Side-chain choices for a nanobody against arsenate reductase

The starting design is a 119-residue nanobody that sits with all three CDR loops against an arsenate reductase from Alphaproteobacteria.

Target sequence: MMELYGLKNCDTCRKAKKALDGAQVRYAFHDIREEPPTKMQVGHWAKAAGWEKLLNKSSTTWRNLDEAQKTGITEKKALALMAEHPTLIKRPVIETIIDKGPTQVFVGWSKDVQNEVLS

Starting nanobody: DVQLVESGGGLVQAGGSLRLSCAASGFTFSRYSMYWGRQAPGKGREWVSGISYDGSSKAYASSVKGRFTISRDNAKNTLYLQMNNLKPEDTALYYCARLDASRSGILYWGQGTQVTVSS

The two are predicted to dock like this:
């Protein structure tokens, strides 16, 4: 079973759900606007997948930030911004349970992510 | 102070049934997917079953599918595992689990309840 984090109205999230349903992969969906992730959750995702992959610089939220917040962006700044503004988090975030190991974290719905998640 | 307390284990003859319970406290139970795992003597932990936060999605390891049923009561903060047609190979210490958001890939486990199936 997989934990999916995203937005109900996100096209990429809908595509991911449809693909998982077609592959009979079970998942729980979490809307990050309704239930914002904690700073610790964002930190965990960033460590597992990379904070730069996690940060959505293509979002309207990113474009509307003050230049002082964006200039010289570091991991610490990015984590704080994503915790404050969940729409800065690239969607979906997919967390899988591995029997004896750490969870795996995937970000987005690229072909590589699809190959790992649907296999 | 997350706390998971398993109960309902015991000694049972092959073909018998047991119902395990997991009482949860210290977190908002209805926001988390919950899992059962088990550890046989001399073996590592293995995943047994999972259930989404609202109970709408359930998954089972192939070794228990059709014999075990996971369920939850969010009003009582309790997770259940109904185990039917028990076999000697089901003998293990059974744990309920939740994701530990402070660590990548680590499940928060209870202390466990012993299930022993005699032939």
């Amino acid at each position: 079973m997989m934990e999916l984090y995203g937005l109900k109205n996100c096209d990429t999230c809908r595509k991911a759900k449809k693909a998982l349903d077609g592959a009979q992969v079970r998942y729980a969906f979490h809307d990050i606007r309704e239930e914002p992730p904690t700073k610790m959750q964002v930190g965990h995702w960033a460590k597992a997948a990379g904070w730069e992959k996690l940060l959505n610089k293509s979002s309207t939220t990113w474009r509307n930030l003050d230049e002082a917040q964006k200039t010289g962006i570091t991991e610490k700044k990015a984590l704080a911004l994503m915790a404050e503004h969940p729409t800065l988090i690239k969607r979906p975030v997919i967390e899988t349970i591995i029997d004896k190991g750490p969870t795996q974290v995937f970000v987005g719905w690229s072909k590589d992510v699809q190959n790992e998640v649907l296999s | 102070d997350v706390q998971l307390v398993e109960s309902g284990g015991g000694l049972v003859q092959a073909g018998g049934s047991l119902r395990l319970s997991c009482a949860a406290s210290g977190f908002t139970f209805s926001r988390y997917s919950m899992y059962w795992g088990r550890q046989a003597p001399g073996k590592g932990r293995e995943w047994v079953s999972g259930i989404s936060y609202d109970g709408s999605s359930k998954a089972y390891a192939s070794s228990v599918k059709g014999r075990f049923t996971i369920s939850r009561d969010n009003a009582k903060n309790t997770l259940y595992l109904q185990m039917n047609n028990l076999k000697p190979e089901d003998t293990a210490l059974y744990y309920c689990a939740r994701l530990d958001a402070s660590r990548s890939g680590i499940l928060y486990w209870g202390q466990g309840t012993q299930v022993t199936v005699s032939s």

Numbering runs sequentially along each chain, not by an antibody scheme. In CDR1, R31 forms a salt bridge with target E35, while S33 and Y35 hydrogen-bond to target E3. CDR2 lies against target M1, R26 and the A28–H30 strand. In CDR3, L99 and L107 rest on target I97, and S104 meets the helical target residue H44. All structures and outcomes here are computed, so they are plausible estimates rather than measurements.

1. What does S57->G do in CDR2? The variant is predicted to bind more weakly. The serine only grazes target M1, R26 and Y27, and the glycine variant has no reliable pose. Extra loop flexibility may be the cost, but these faint contacts do not establish a cause.

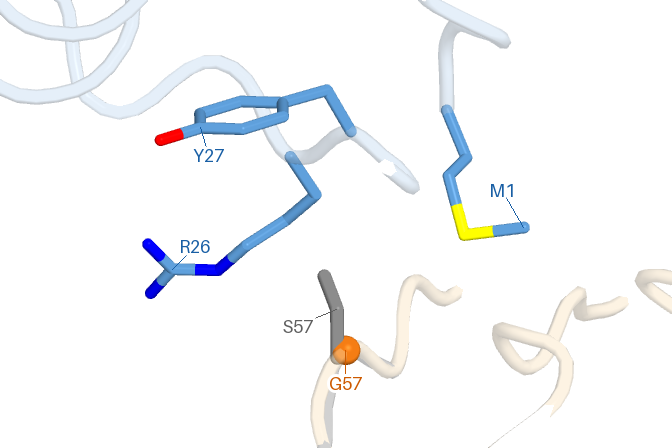
S57->G overlaid on the earlier pose near target M1, R26 and Y27, with the old side chain gray, the new one orange and target residues blue. Here and below, any dashes link polar atoms that lie close in one sampled model; some don't hold up in repeat predictions, and the text doesn't count them.

2. How does L99->F + R103->K fare in CDR3? Predicted binding is reduced. Beforehand, the leucine rests on target I97 and the arginine brushes target H44; afterward, the nanobody cannot be placed with confidence. Lysine keeps the charge, which casts suspicion on the bulkier ring, but neither mutation is tested alone.

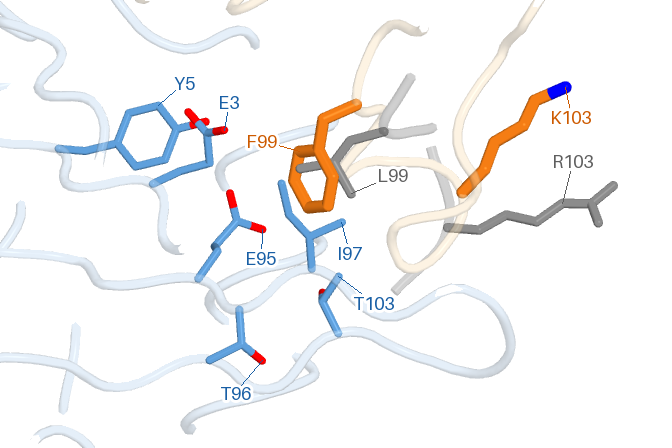
L99->F + R103->K with target E3, Y5, E95, I97 and T103.

3. What follows from R31->Q + L99->N? This pair lowers predicted binding and leaves the pose uncertain. Glutamine cannot reproduce the arginine's salt bridge to target E35, and asparagine is a polar substitute for a leucine lying against hydrophobic target I97. Either change could be responsible.

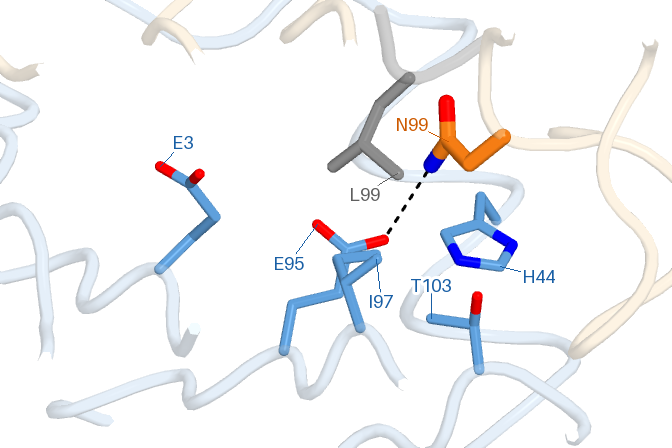
L99->N with target E3, H44, E95, I97 and T103.

4. What is the effect of Y53->D in CDR2? Weaker binding is predicted. The tyrosine lies against target A28 and H30 and hydrogen-bonds to the backbone of target F29. No dependable pose emerges with aspartate, whose short, charged side chain probably cannot cover this strand.

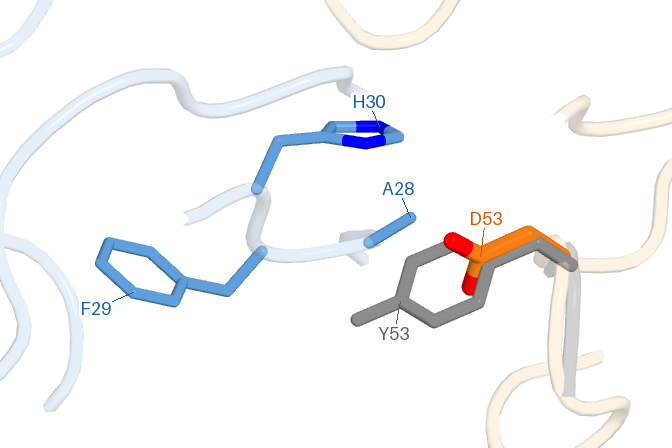
Y53->D overlaid on the earlier pose beside target A28, F29 and H30.

5. How does Y53->F + A101->V compare? It is predicted to bind more weakly, and its placement is unresolved. Phenylalanine keeps the ring but lacks the hydroxyl that presumably bonds to the backbone of target F29. Valine adds branching in CDR3, where alanine skims target M40, Q41 and H44. The two effects cannot be separated.

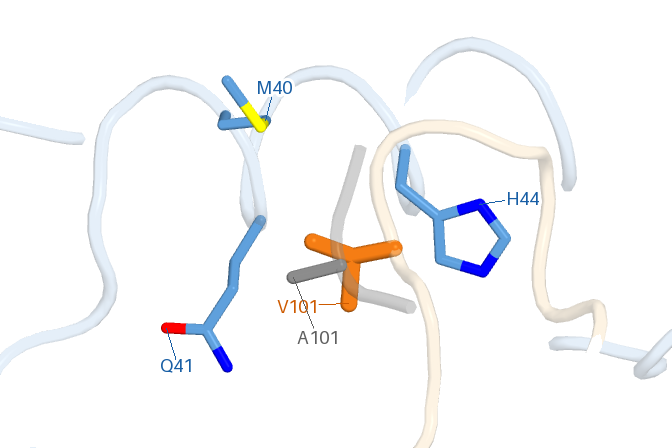
A101->V near target M40, Q41 and H44.

6. What happens with A101->K + R103->E? Predicted binding is greatly improved, and this becomes the working design. Both old residues make only glancing contact. The lysine forms a salt bridge with target E35, makes a backbone hydrogen bond with target T38 and lies against target Q41, while the glutamate settles against target M40. Binder S104 gives up its hydrogen bond to target H44. CDR3 seems to gain a better seat overall, though the credit belongs to the pair.

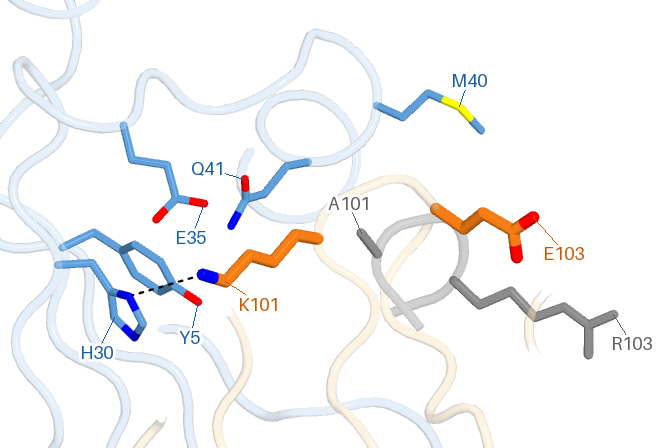
A101->K + R103->E with target Y5, H30, E35, M40 and Q41.

7. Where does S52->I + E103->V lead? The variant is predicted to bind more weakly than the new working design. In CDR2, isoleucine keeps the serine's contact with target A28 and adds target M1, but in CDR3 valine loses target M40 and finds no stable partner. Binder S57 also loses a hydrogen bond to the backbone of target Y27, and binder A59 leaves target M1. The isoleucine may displace its neighbors, although the valine could equally explain the result.

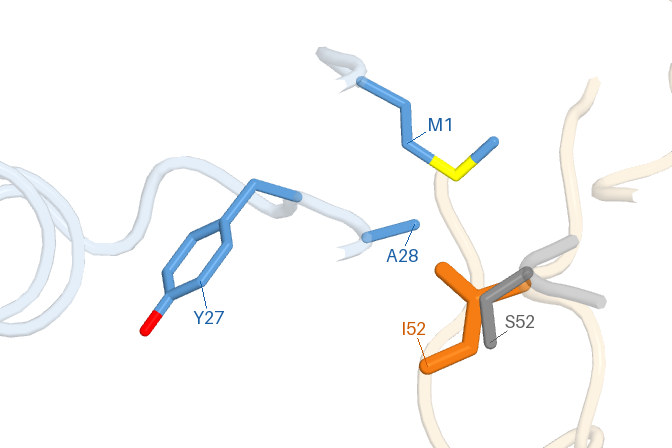
S52->I beside target M1, Y27 and A28.

8. What does E103->M do alone? Predicted binding falls sharply. The glutamate rests against target M40, which might seem a natural partner for another methionine, yet the variant has no trustworthy pose. Charge or polarity may matter here in a way the contacts do not reveal.

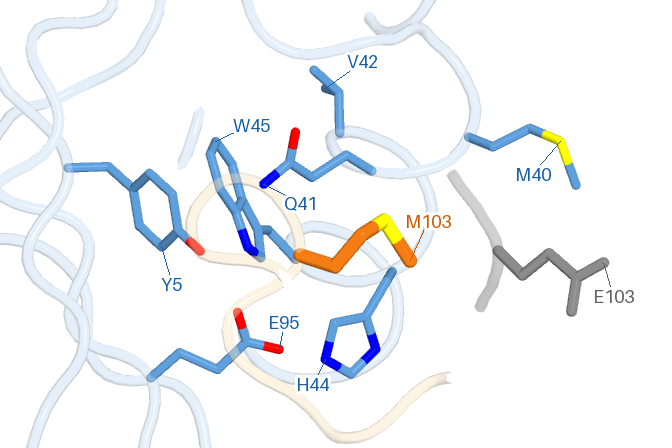
E103->M overlaid on the earlier pose, with target residues including M40, Q41 and H44.

9. How does the charge reversal K58->D in CDR2 fare? It is predicted to bind more tightly and joins the working design. The lysine hardly meets target R26, whereas the aspartate engages it through a backbone hydrogen bond. Replacing a positive charge near an arginine plausibly relieves repulsion and lets the loop approach.

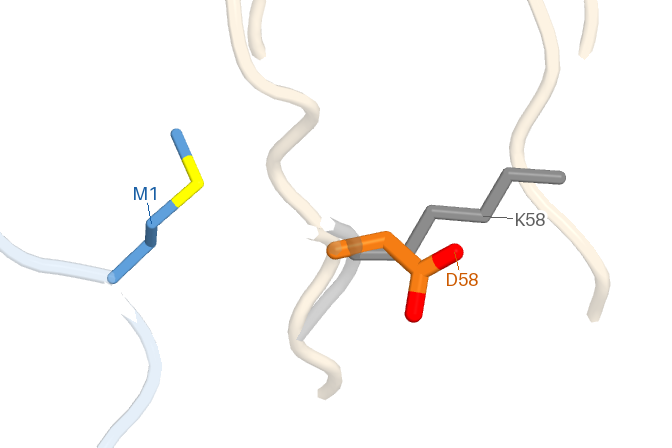
K58->D shown with target M1.

10. What comes of L99->H? Predicted binding is much reduced. In the working design, the leucine sits loosely among target E3, Y5, E95, I97 and T103. Histidine presses against target I97, and binder S104 gains contact with target H44. However, binder Y53 loses its packing against target A28 and F29, and the backbone hydrogen bond between binder G105 and target T103 disappears. A closer local contact appears to unsettle the wider interface.

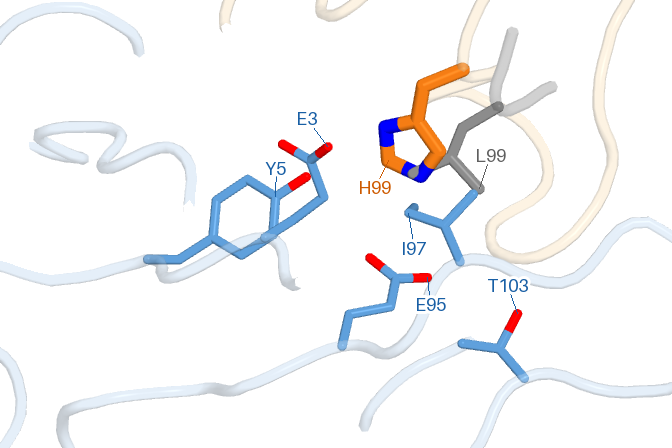
L99->H among target E3, Y5, E95, I97 and T103.

11. What does E103->Q + L107->K do? The variant is predicted to bind far more weakly, with no clear pose. Glutamine removes the charge from a residue now lying against target G43, and lysine puts a charge where leucine meets target I97. Spoiling that hydrophobic contact is a reasonable explanation, but trial 8 shows that replacing the glutamate can itself be costly.

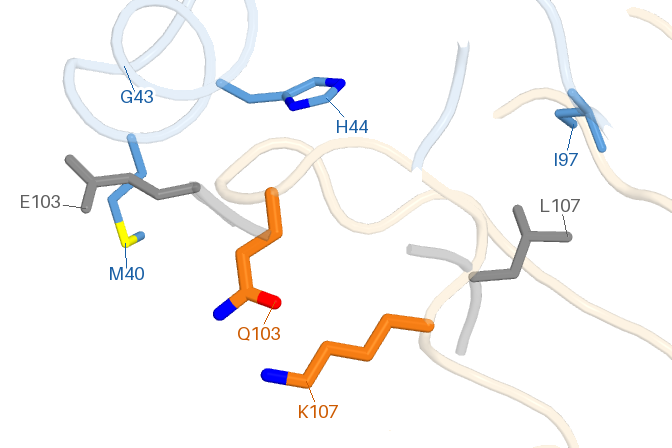
E103->Q + L107->K overlaid on the earlier pose near target M40, G43, H44 and I97.

12. How does S102->V in CDR3 turn out? Predicted binding is reduced. Serine lightly touches target M40 and H44, and valine retains only the faint contact with M40. So small a difference does not explain the outcome.

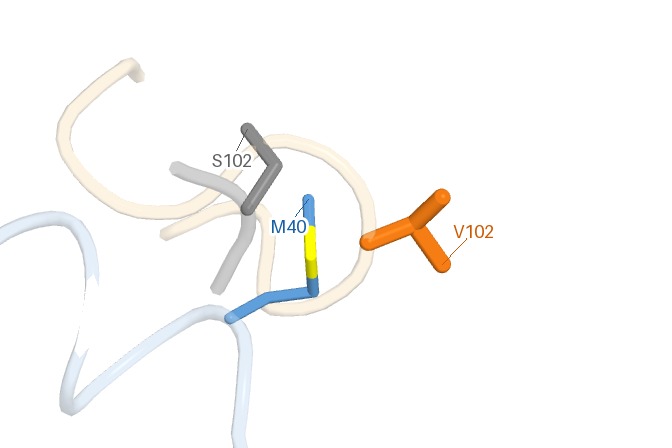
S102->V beside target M40.

13. What is the result of G105->L in CDR3? Much weaker binding is predicted. The glycine bonds backbone to backbone with target T103, and the leucine variant cannot be reliably positioned. Glycine probably allows a close approach or a loop shape that a large side chain prevents.

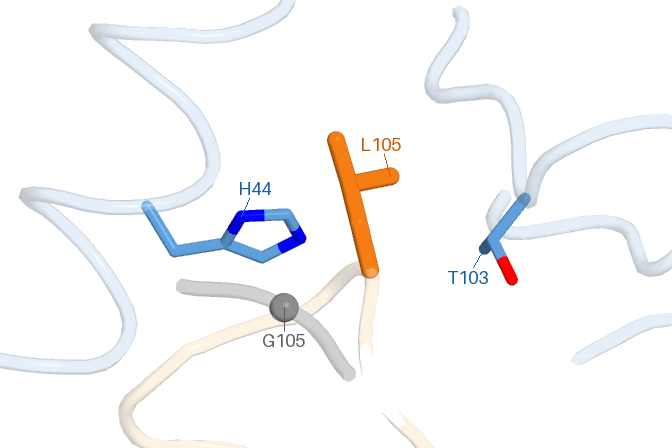
G105->L with target H44 and T103.

14. What about L99->Y? It is predicted to bind much more weakly. Where leucine makes only light contacts, tyrosine lies against target E95 and hydrogen-bonds to it. As with histidine, binder S104 gains contact with target H44 while binder G105 loses its bond to target T103. The repeated pattern suggests that a ring here pushes CDR3 out of its backbone pairing.

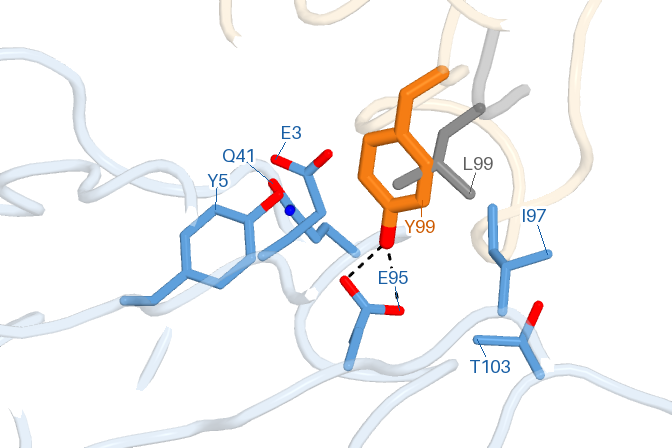
L99->Y among target E3, Y5, Q41, E95, I97 and T103.

15. How does R31->Y + Y53->G compare? Predicted binding drops steeply. The arginine's salt bridge gives way to a tyrosine that merely skims target H30 and E35, and glycine keeps no lasting hold on the target's A28–H30 strand. Binder E103 gains a backbone hydrogen bond with target H44, but framework W47 loses one with target D99. Both mutations remove likely anchors, and their shares of the loss are unknown.

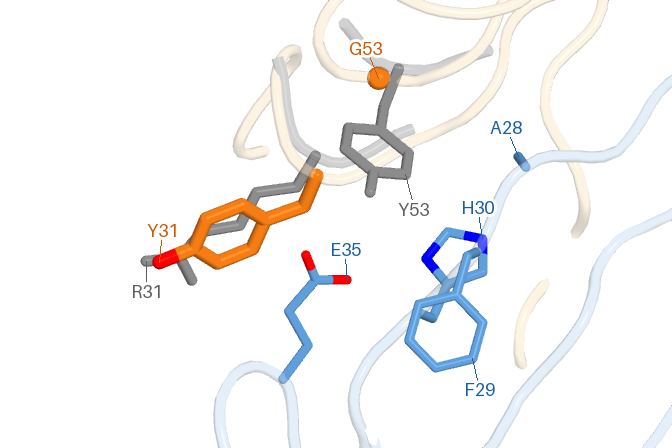
R31->Y + Y53->G with target A28, F29, H30 and E35.

16. What follows from Y53->R? The variant is predicted to bind far more weakly, and its pose is uncertain. Tyrosine covers target A28, F29 and H30 while bonding to the strand's backbone. Arginine has length and hydrogen-bond donors, but a flexible, charged chain is probably a poor replacement for that ring.

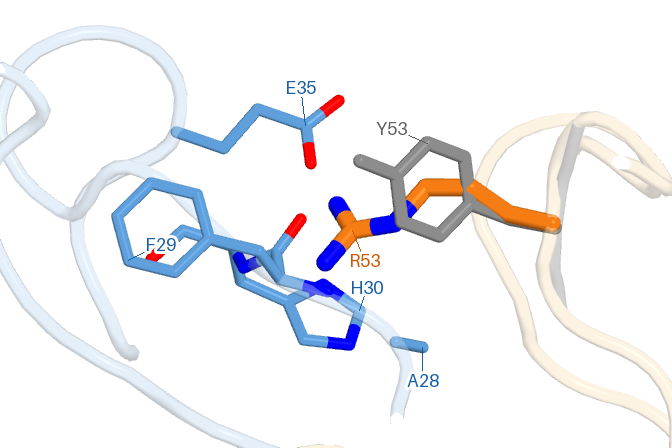
Y53->R overlaid on the earlier pose near target A28, F29, H30 and E35.

17. What happens with Y35->F + Y53->M? Predicted binding is greatly reduced, and no convincing placement emerges. Binder Y35 rests on target M1 and I97 and hydrogen-bonds to target E3, a bond that phenylalanine's side chain cannot make. Methionine offers the target's A28–H30 strand hydrophobic bulk without a ring or hydroxyl. Either loss may contribute.

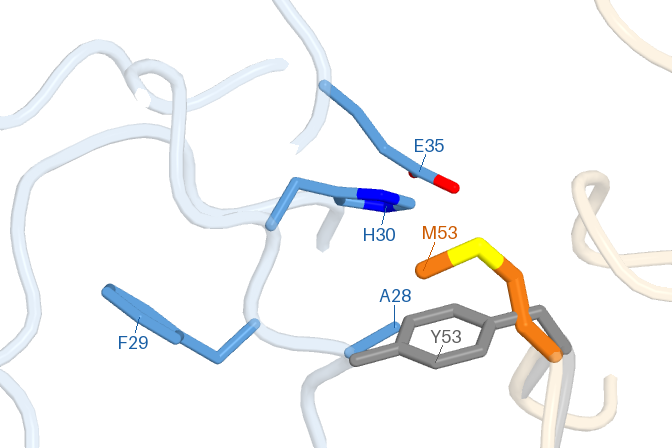
Y53->M overlaid on the earlier pose beside target A28, F29, H30 and E35.

The best design overall is the working design from trial 9, carrying K58->D + A101->K + R103->E. It is predicted to bind far more tightly than the start, with moderate confidence in the modelled interface.

Final nanobody: DVQLVESGGGLVQAGGSLRLSCAASGFTFSRYSMYWGRQAPGKGREWVSGISYDGSSDAYASSVKGRFTISRDNAKNTLYLQMNNLKPEDTALYYCARLDKSESGILYWGQGTQVTVSS

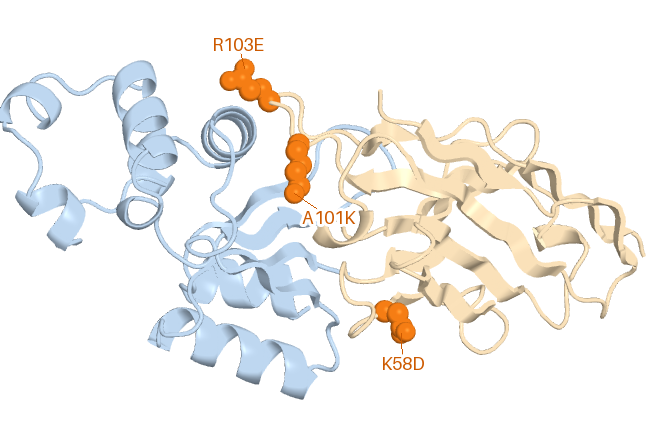
The final complex, with the target pale blue, the binder pale orange and the side chains of K58->D + A101->K + R103->E as orange spheres.

The predictions favor a binder that holds the target's strands with tyrosines. Binder Y53 covers target A28–H30 and bonds to the backbone, while binder Y35 lies against target M1 and I97 and joins binder S33 in bonding to target E3. Arginine at binder position 31 complements target E35, aspartate at 58 suits target R26, and leucine at 107 meets target I97. Support for binder positions 31, 35 and 107 comes only from contacts and paired mutations.

In CDR3, the predictions favor lysine at 101 together with glutamate at 103. In the final model these rest against target Q41 and G43, respectively, without the lysine salt bridge seen in trial 6. Leucine at 99, serine at 102 and glycine at 105 are also preferred, the glycine pairing with the backbone of target T103. The changes to avoid, on these predictions, are replacing binder Y53 or E103, adding bulk at 105, and placing a ring at 99, where a new local contact can come at the expense of that backbone pairing.